The starting design was a 123-residue nanobody modelled against a soluble ligand binding domain-containing protein from Coraliomargarita sinensis, possibly one domain of it. Its framework and CDR3 lay across the target's strands, while CDR2 met the neighbouring loops. All structures and effects on binding were computed rather than measured, and may be mistaken.

Target: MVTVLGHGVVEGKEGHYYFKTGYTLRQLLTDGTVELIKYPARVIRIQRESDKKKIISVDRKKLIEDPNIDGFTLKEGDIIYITEPFL

Starting design: QVQLVESGGGLVQAGGSLRLSCAASGATYSPEIMTWFRQAPGKEREFVAAVYWSDGRTTYLPSVKGRFTISRDNAKNTVYLQMSSLKPEDTAVYYCGGLYLVDRATDEWGMYWGQGTQVTVSS

A model of the two together, with the target as the first chain:
């Protein structure tokens, strides 16, 4: 289970998402599981339960468009922030 | 650096109410989002509620929707969680969290957590 939050997620679709071992952020963003706004922020920020002090930043565009980039395997307790672009 | 301090936890009978507070200090910028999570012994951290700072929109864990209300006081840099109709399954340590921009020039962000406040709901 992971938590997805932020204004980049369609209102009412924030919350918990459940997945099988080996599921990736690339899959989460591309298979229709999470409903996103039209223009979400390019950088996705993830906090992992194992290291709560660290923010992991992932380039959404590179993640989706470049198959040679690691898909970013999700772990239990991940908190994924998908925001609007910061102007 | 940002510091978050929770207060307002305690022991309460089922059906009772509590108001949690989370005071923020040391921030250069307003947070993007403020959250409440909770953790019971032997369980994963569970999302409870969030408030978006720019527009005040809120979202809730389905099992607490209608019973819990997250709110903010921008003047005091404080977030509240009003809890009502409390159930024994709401027993947990409640943590306030915030996603903050730390340095605009380098696009540095931080996720900050308070120490937690214990909520115990007896049957």
């Amino acid at each position: 289970m992971v938590t997805v939050l932020g204004h980049g997620v369609v209102e009412g679709k924030e919350g918990h998402y459940y997945f099988k071992t080996g599921y990736t952020l690339r899959q989460l963003l591309t298979d229709g599981t999470v409903e996103l706004i039209k223009y979400p922020a390019r950088v996705i920020r993830i906090q992992r339960e194992s290291d709560k002090k660290k923010i992991i930043s992932v380039d959404r565009k590179k993640l989706i468009e470049d198959p040679n980039i690691d898909g970013f395997t999700l772990k239990e307790g991940d908190i994924i922030y998908i925001t609007e672009p910061f102007l | 650096q940002v510091q978050l301090v929770e207060s307002g936890g305690g022991l309460v009978q089922a059906g009772g109410s509590l108001r949690l507070s989370c005071a923020a200090s040391g921030a250069t910028y307003s947070p993007e989002i403020m959250t409440w999570f909770r953790q019971a012994p032997g369980k994963e951290r569970e999302f409870v509620a969030a408030v978006y700072w720019s527009d005040g929109r809120t979202t809730y864990l389905p099992s607490v929707k209608g019973r819990f209300t997250i709110s903010r006081d921008n003047a005091k840099n404080t977030v509240y969680l009003q809890m009502s109709s409390l159930k024994p399954e709401d027993t947990a340590v409640y943590y306030c969290g915030g996603l903050y921009l730390v340095d605009r020039a380098t696009d540095e962000w931080g996720m900050y957590w308070g120490q937690g406040t214990q909520v115990t709901v007896s049957s």

Residues are numbered sequentially along each chain. Binder I33, F37, F47, L99, M111 and W113 covered a largely hydrophobic patch around target L5, I79 and Y81. In CDR2, Y52, D55 and R57 formed a polar network with target G6, H7 and E14. Binder R45 and W113 hydrogen-bonded to target Q47, and binder D107 formed a salt bridge with target R45.

The first candidate combined L to A at position 99 with G to P at position 110, and predicted binding was greatly reduced. In CDR3, L99 had rested on target Y81, and G110 had grazed target I55. The candidate could not be placed reliably, so lost packing and a backbone constrained by proline were only possible explanations.

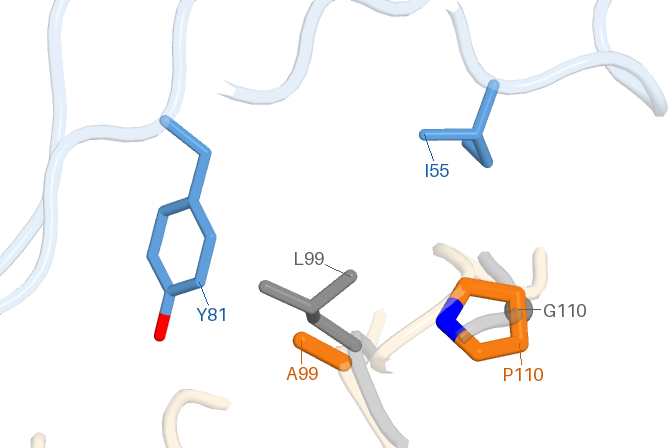
L to A at position 99 and G to P at position 110 near target I55 and Y81, with old side chains gray, new ones orange and target residues blue. Dashes in these pictures mark polar contacts in a single prediction; the text counts only contacts that most of the models share.

T to K at position 59 underperformed in silico. Lysine kept threonine's packing against target E14 and added a hydrogen bond to its backbone. However, binder R57 lost its hold on target H7, suggesting that the longer, positive neighbour disturbed CDR2.

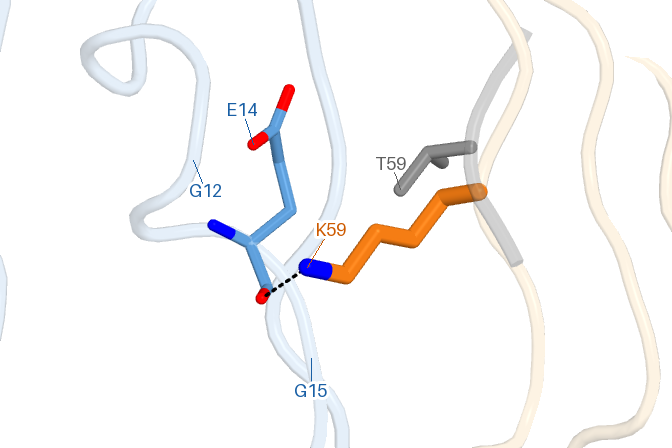
T to K at position 59, beside target G12, E14 and G15.

Pairing I to L at position 33 with G to Q at position 110 left predicted binding essentially unchanged. In CDR1, leucine retained target Y81 but lost target L5, while glutamine only brushed target K53 and I55. Neither edit was kept.

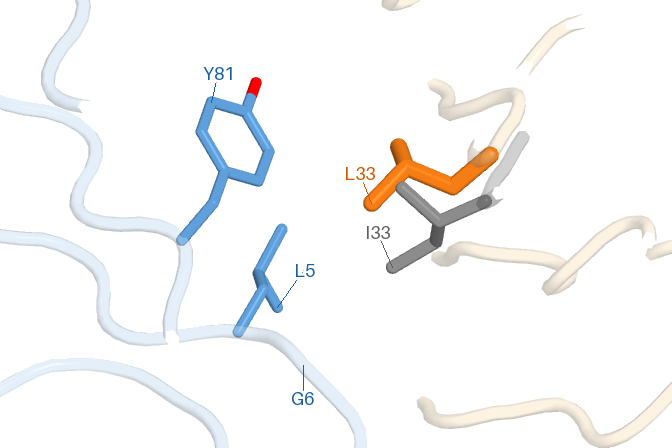
I to L at position 33, with target L5, G6 and Y81.

Y to F at position 52, together with G to P at position 110, was expected to reduce affinity sharply. No dependable pose emerged. Binder Y52 had hydrogen-bonded to target E14 and the backbone of target G6, and phenylalanine lacks the hydroxyl for this, but its effect could not be separated from the proline's.

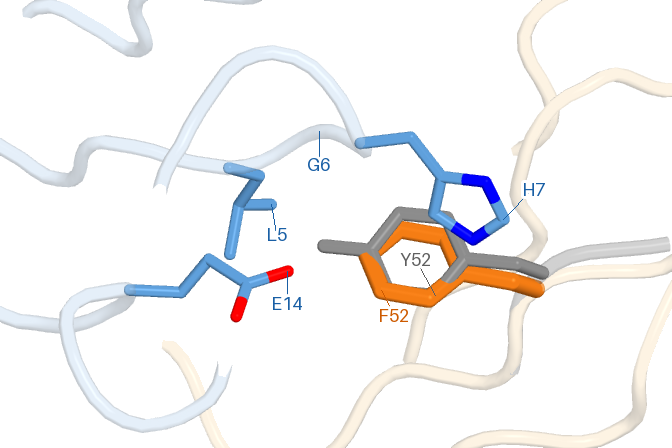
Y to F at position 52, among target L5, G6, H7 and E14.

Predicted binding fell with R to I at position 57 and L to M at position 99. Isoleucine still touched target H7 but gave up arginine's hydrogen bond to it and the salt bridge with target E14. Methionine preserved the packing on target Y81, making the polar losses a plausible, though unproven, cause.

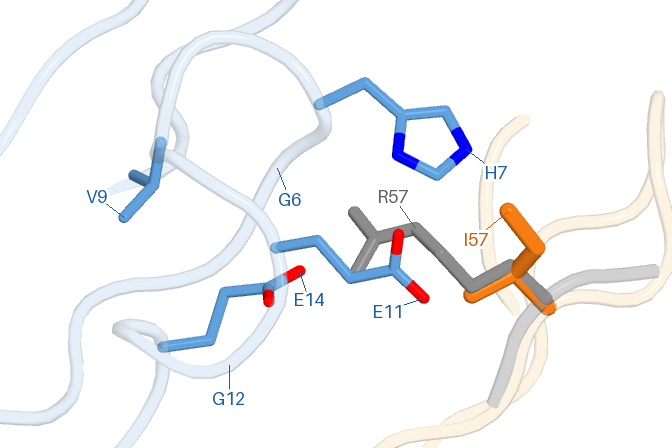
R to I at position 57, facing target H7, E11 and E14.

A candidate carrying Y to T at position 52 and R to Y at position 57 underperformed the parent sequence in silico. Threonine reached only target H7. The new tyrosine hydrogen-bonded to target E14 and the backbone of target G12, which apparently did not compensate for the lost salt bridge and the bonds of binder Y52.

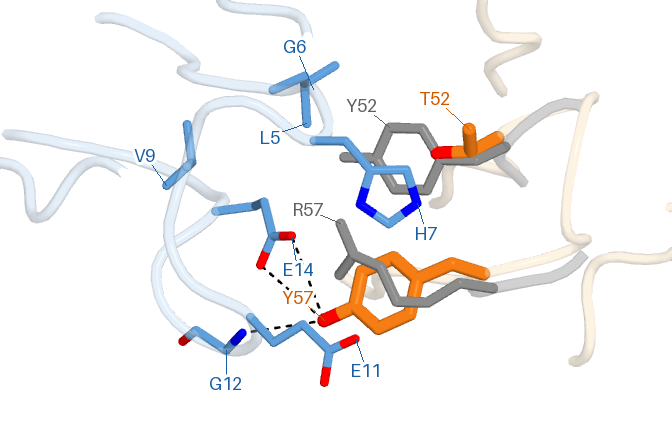
Y to T at position 52 and R to Y at position 57, near target G6, H7, G12 and E14.

I to M at position 33 improved predicted binding and entered the parent sequence. Like isoleucine, methionine lay against target L5 and Y81. Around it, binder E32 and Y52 gained contacts with target Y81, while binder M111 lost its own. The flexible, unbranched side chain may have let the surrounding residues settle more favourably.

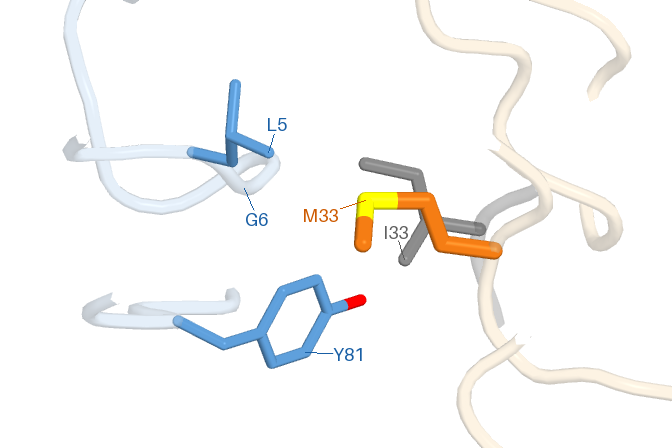
I to M at position 33, beside target L5, G6 and Y81.

R to K at position 104 made no appreciable difference in silico and was not adopted. Neither side chain at this CDR3 position held a steady contact with the target.

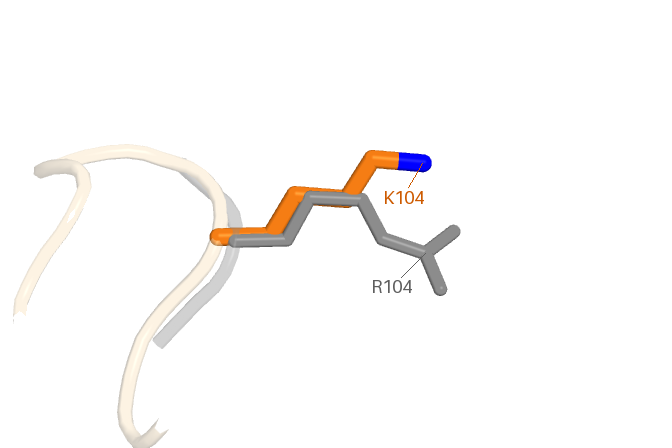
R to K at position 104, with no target residue close enough to draw.

S to D at position 54 was expected to reduce affinity. Serine in CDR2 had only skimmed target H7, whereas aspartate hydrogen-bonded to it. The contacts did not explain the decline.

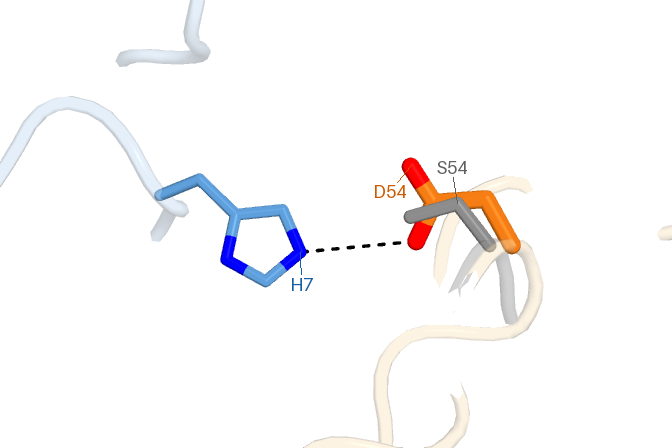
S to D at position 54, next to target H7.

With G to E at position 110, predicted binding stayed level and the parent sequence was retained. Glutamate formed a salt bridge with target K53, and binder M111 and W113 gained hydrogen bonds to that loop's backbone. Both lost their bonds to target Q47, so the gains and losses may have cancelled.

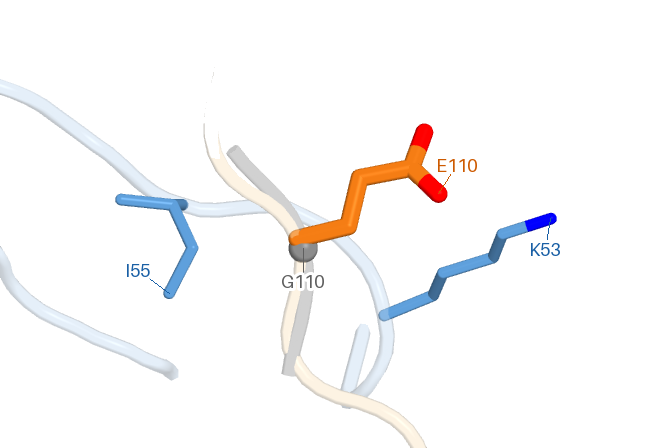
G to E at position 110, near target K53 and I55.

R to K at position 104 combined with M to Q at position 111 outperformed the parent sequence in silico, and both edits were carried forward. Methionine had packed against target Q47 and I79. Glutamine lay against target Q47, I55 and Y81 and hydrogen-bonded to the tyrosine. Since the lysine edit had been neutral alone, the gain probably came from placing an amide at this partly polar edge of the patch.

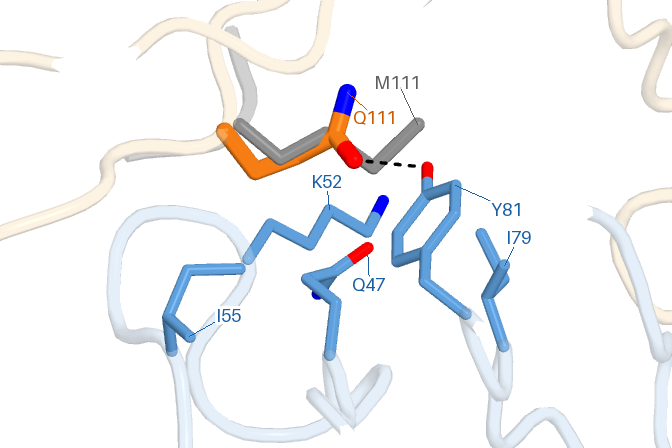
M to Q at position 111, among target Q47, I55, I79 and Y81.

S to K at position 54 plus L to T at position 99 greatly reduced predicted binding. Lysine made only glancing contact with target P85 and L87, and threonine scarcely reached target Y81, where leucine had packed. Binder R45 also lost contacts with target Q47, E49 and G77, suggesting a wider disturbance that either edit could have caused.

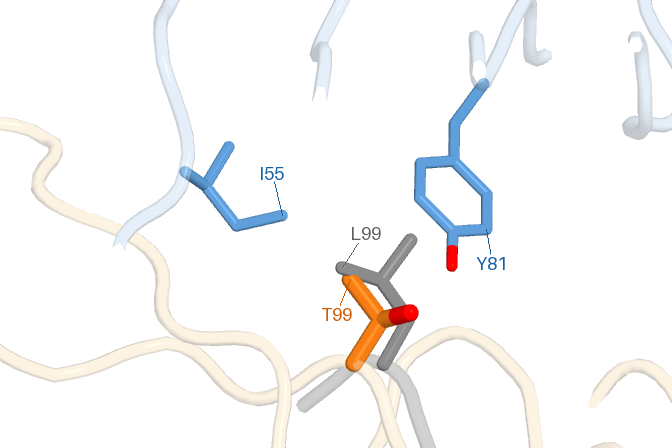
L to T at position 99, with target I55 and Y81.

The candidate with T to K at position 59 and G to L at position 110 underperformed in silico. Leucine leaned on target K53, and lysine formed a salt bridge with target E14 while binder R57 lost its own. As in the earlier lysine candidate, interference with binder R57 was a likely contributor.

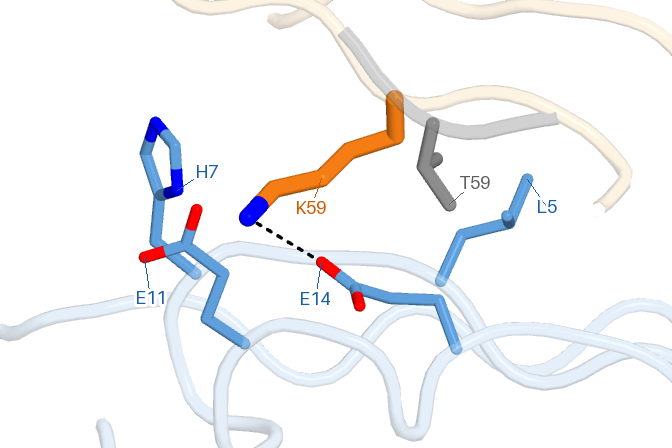
T to K at position 59, near target H7, E11 and E14.

L to R at position 101 left predicted binding about the same and was set aside. Leucine had no stable target contact and arginine merely grazed target F86, consistent with a peripheral CDR3 position.

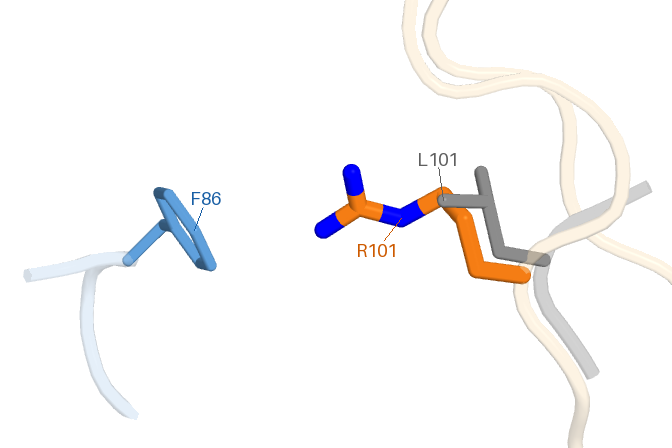
L to R at position 101, beside target F86.

A large loss of affinity was predicted for Y to F at position 52 with L to E at position 99. The complex could not be modelled with confidence. Removing the hydroxyl that bonded to target G6 and E14 could have contributed, as could placing a charge against target Y81.

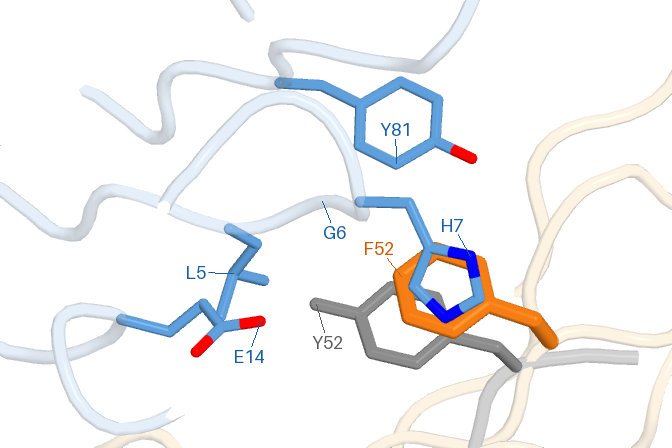
Y to F at position 52, with target G6, H7, E14 and Y81.

On its own, Y to V at position 52 underperformed severely in silico. Valine kept contact with target H7 but lost the hydrogen bonds to target G6 and E14. New contacts from binder M33, T59 and L99 did not compensate, suggesting that this site needed tyrosine's reach and polar tip.

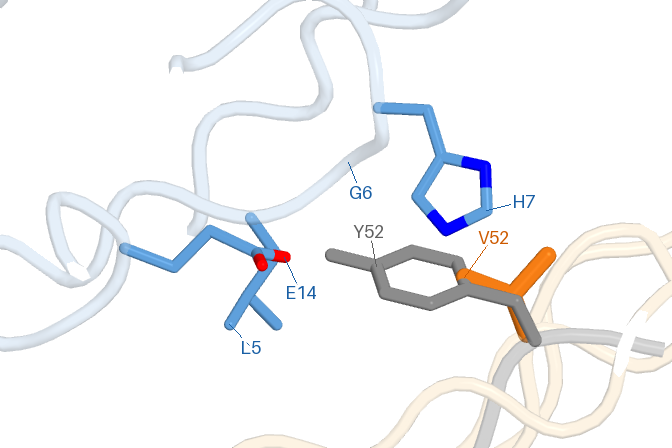
Y to V at position 52, facing target L5, G6, H7 and E14.

Predicted binding was unchanged by W to Y at position 109, and tryptophan was retained. Tyrosine lost contact with target I55 but still lay against target R45, so a smaller aromatic ring seemed sufficient there.

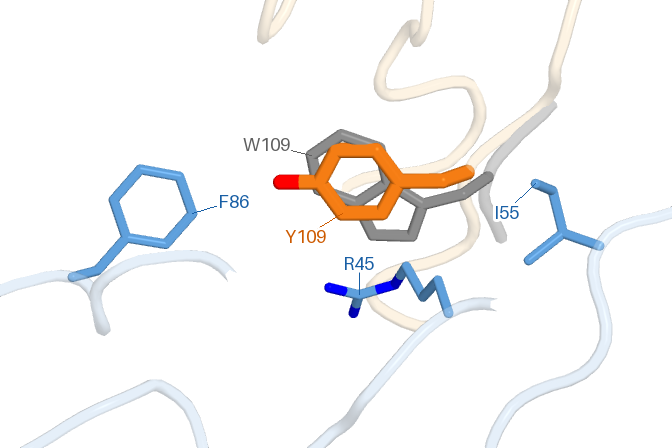
W to Y at position 109, near target R45, I55 and F86.

E to Y at position 32 with G to Q at position 110 was expected to enhance affinity, and both edits were kept. In CDR1, tyrosine preserved glutamate's packing on target T83 and added hydrogen bonds to target E84 and the backbone of target H7. It also removed a negative charge near target E84. Glutamine bonded to the backbone of target K53, and binder Q39 and R57 gained polar contacts with target E49 and E11, respectively. Neither edit was tested alone, so their shares remained unresolved.

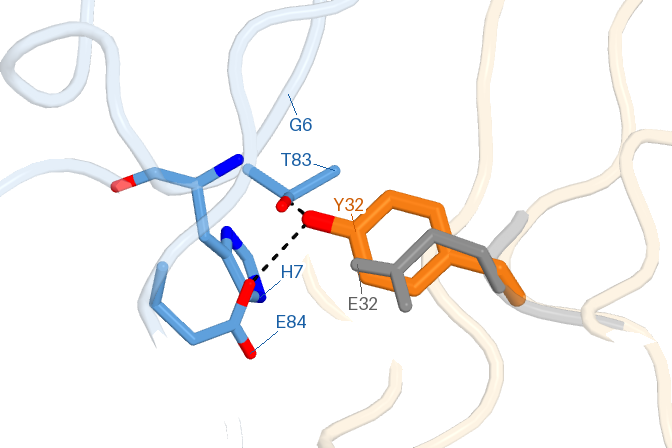
E to Y at position 32, among target G6, H7, T83 and E84.

This candidate was the best overall and far outperformed the starting design in silico, with a confidently modelled interface. It differed from the start by Y32, M33, K104, Q110 and Q111.

Final design: QVQLVESGGGLVQAGGSLRLSCAASGATYSPYMMTWFRQAPGKEREFVAAVYWSDGRTTYLPSVKGRFTISRDNAKNTVYLQMSSLKPEDTAVYYCGGLYLVDKATDEWQQYWGQGTQVTVSS

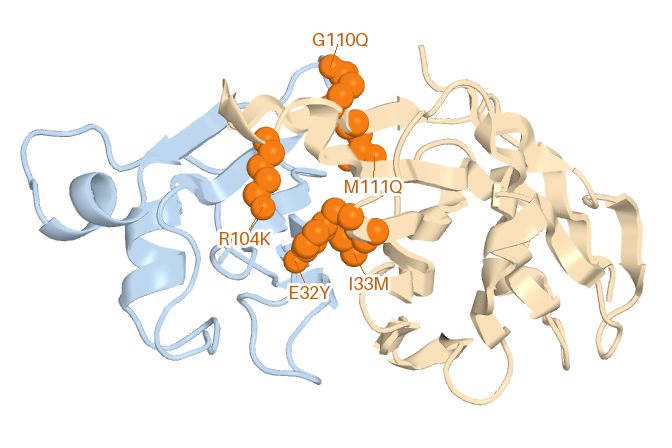
The whole final complex, with the target pale blue, the binder pale orange and side chains that differ from the start as orange spheres.

Overall, the predictions favoured hydrophobic cover for target L5, I79 and Y81, supplied by binder M33, F37, F47, L99 and W113. At the target loop spanning G6 to E14, they favoured a tyrosine at binder position 52 and an arginine at 57, combining packing with polar bonds. Target R45 was met by binder D107 and either aromatic residue tried at 109. Around the rim, neutral hydrogen-bonding side chains fared well in the binder, namely Q111 and, as a pair, Y32 and Q110. Binder positions 101 and 104 tolerated the edits tried.

The predictions disfavoured shrinking binder Y52 or introducing lysine at 59 or aspartate at 54. Candidates with proline at 110, a replacement for R57, or a small or charged residue at 99 also fared poorly, although those edits were only tested in pairs. A new salt bridge brought no predicted benefit when it came at the expense of established bonds to target E14 or Q47.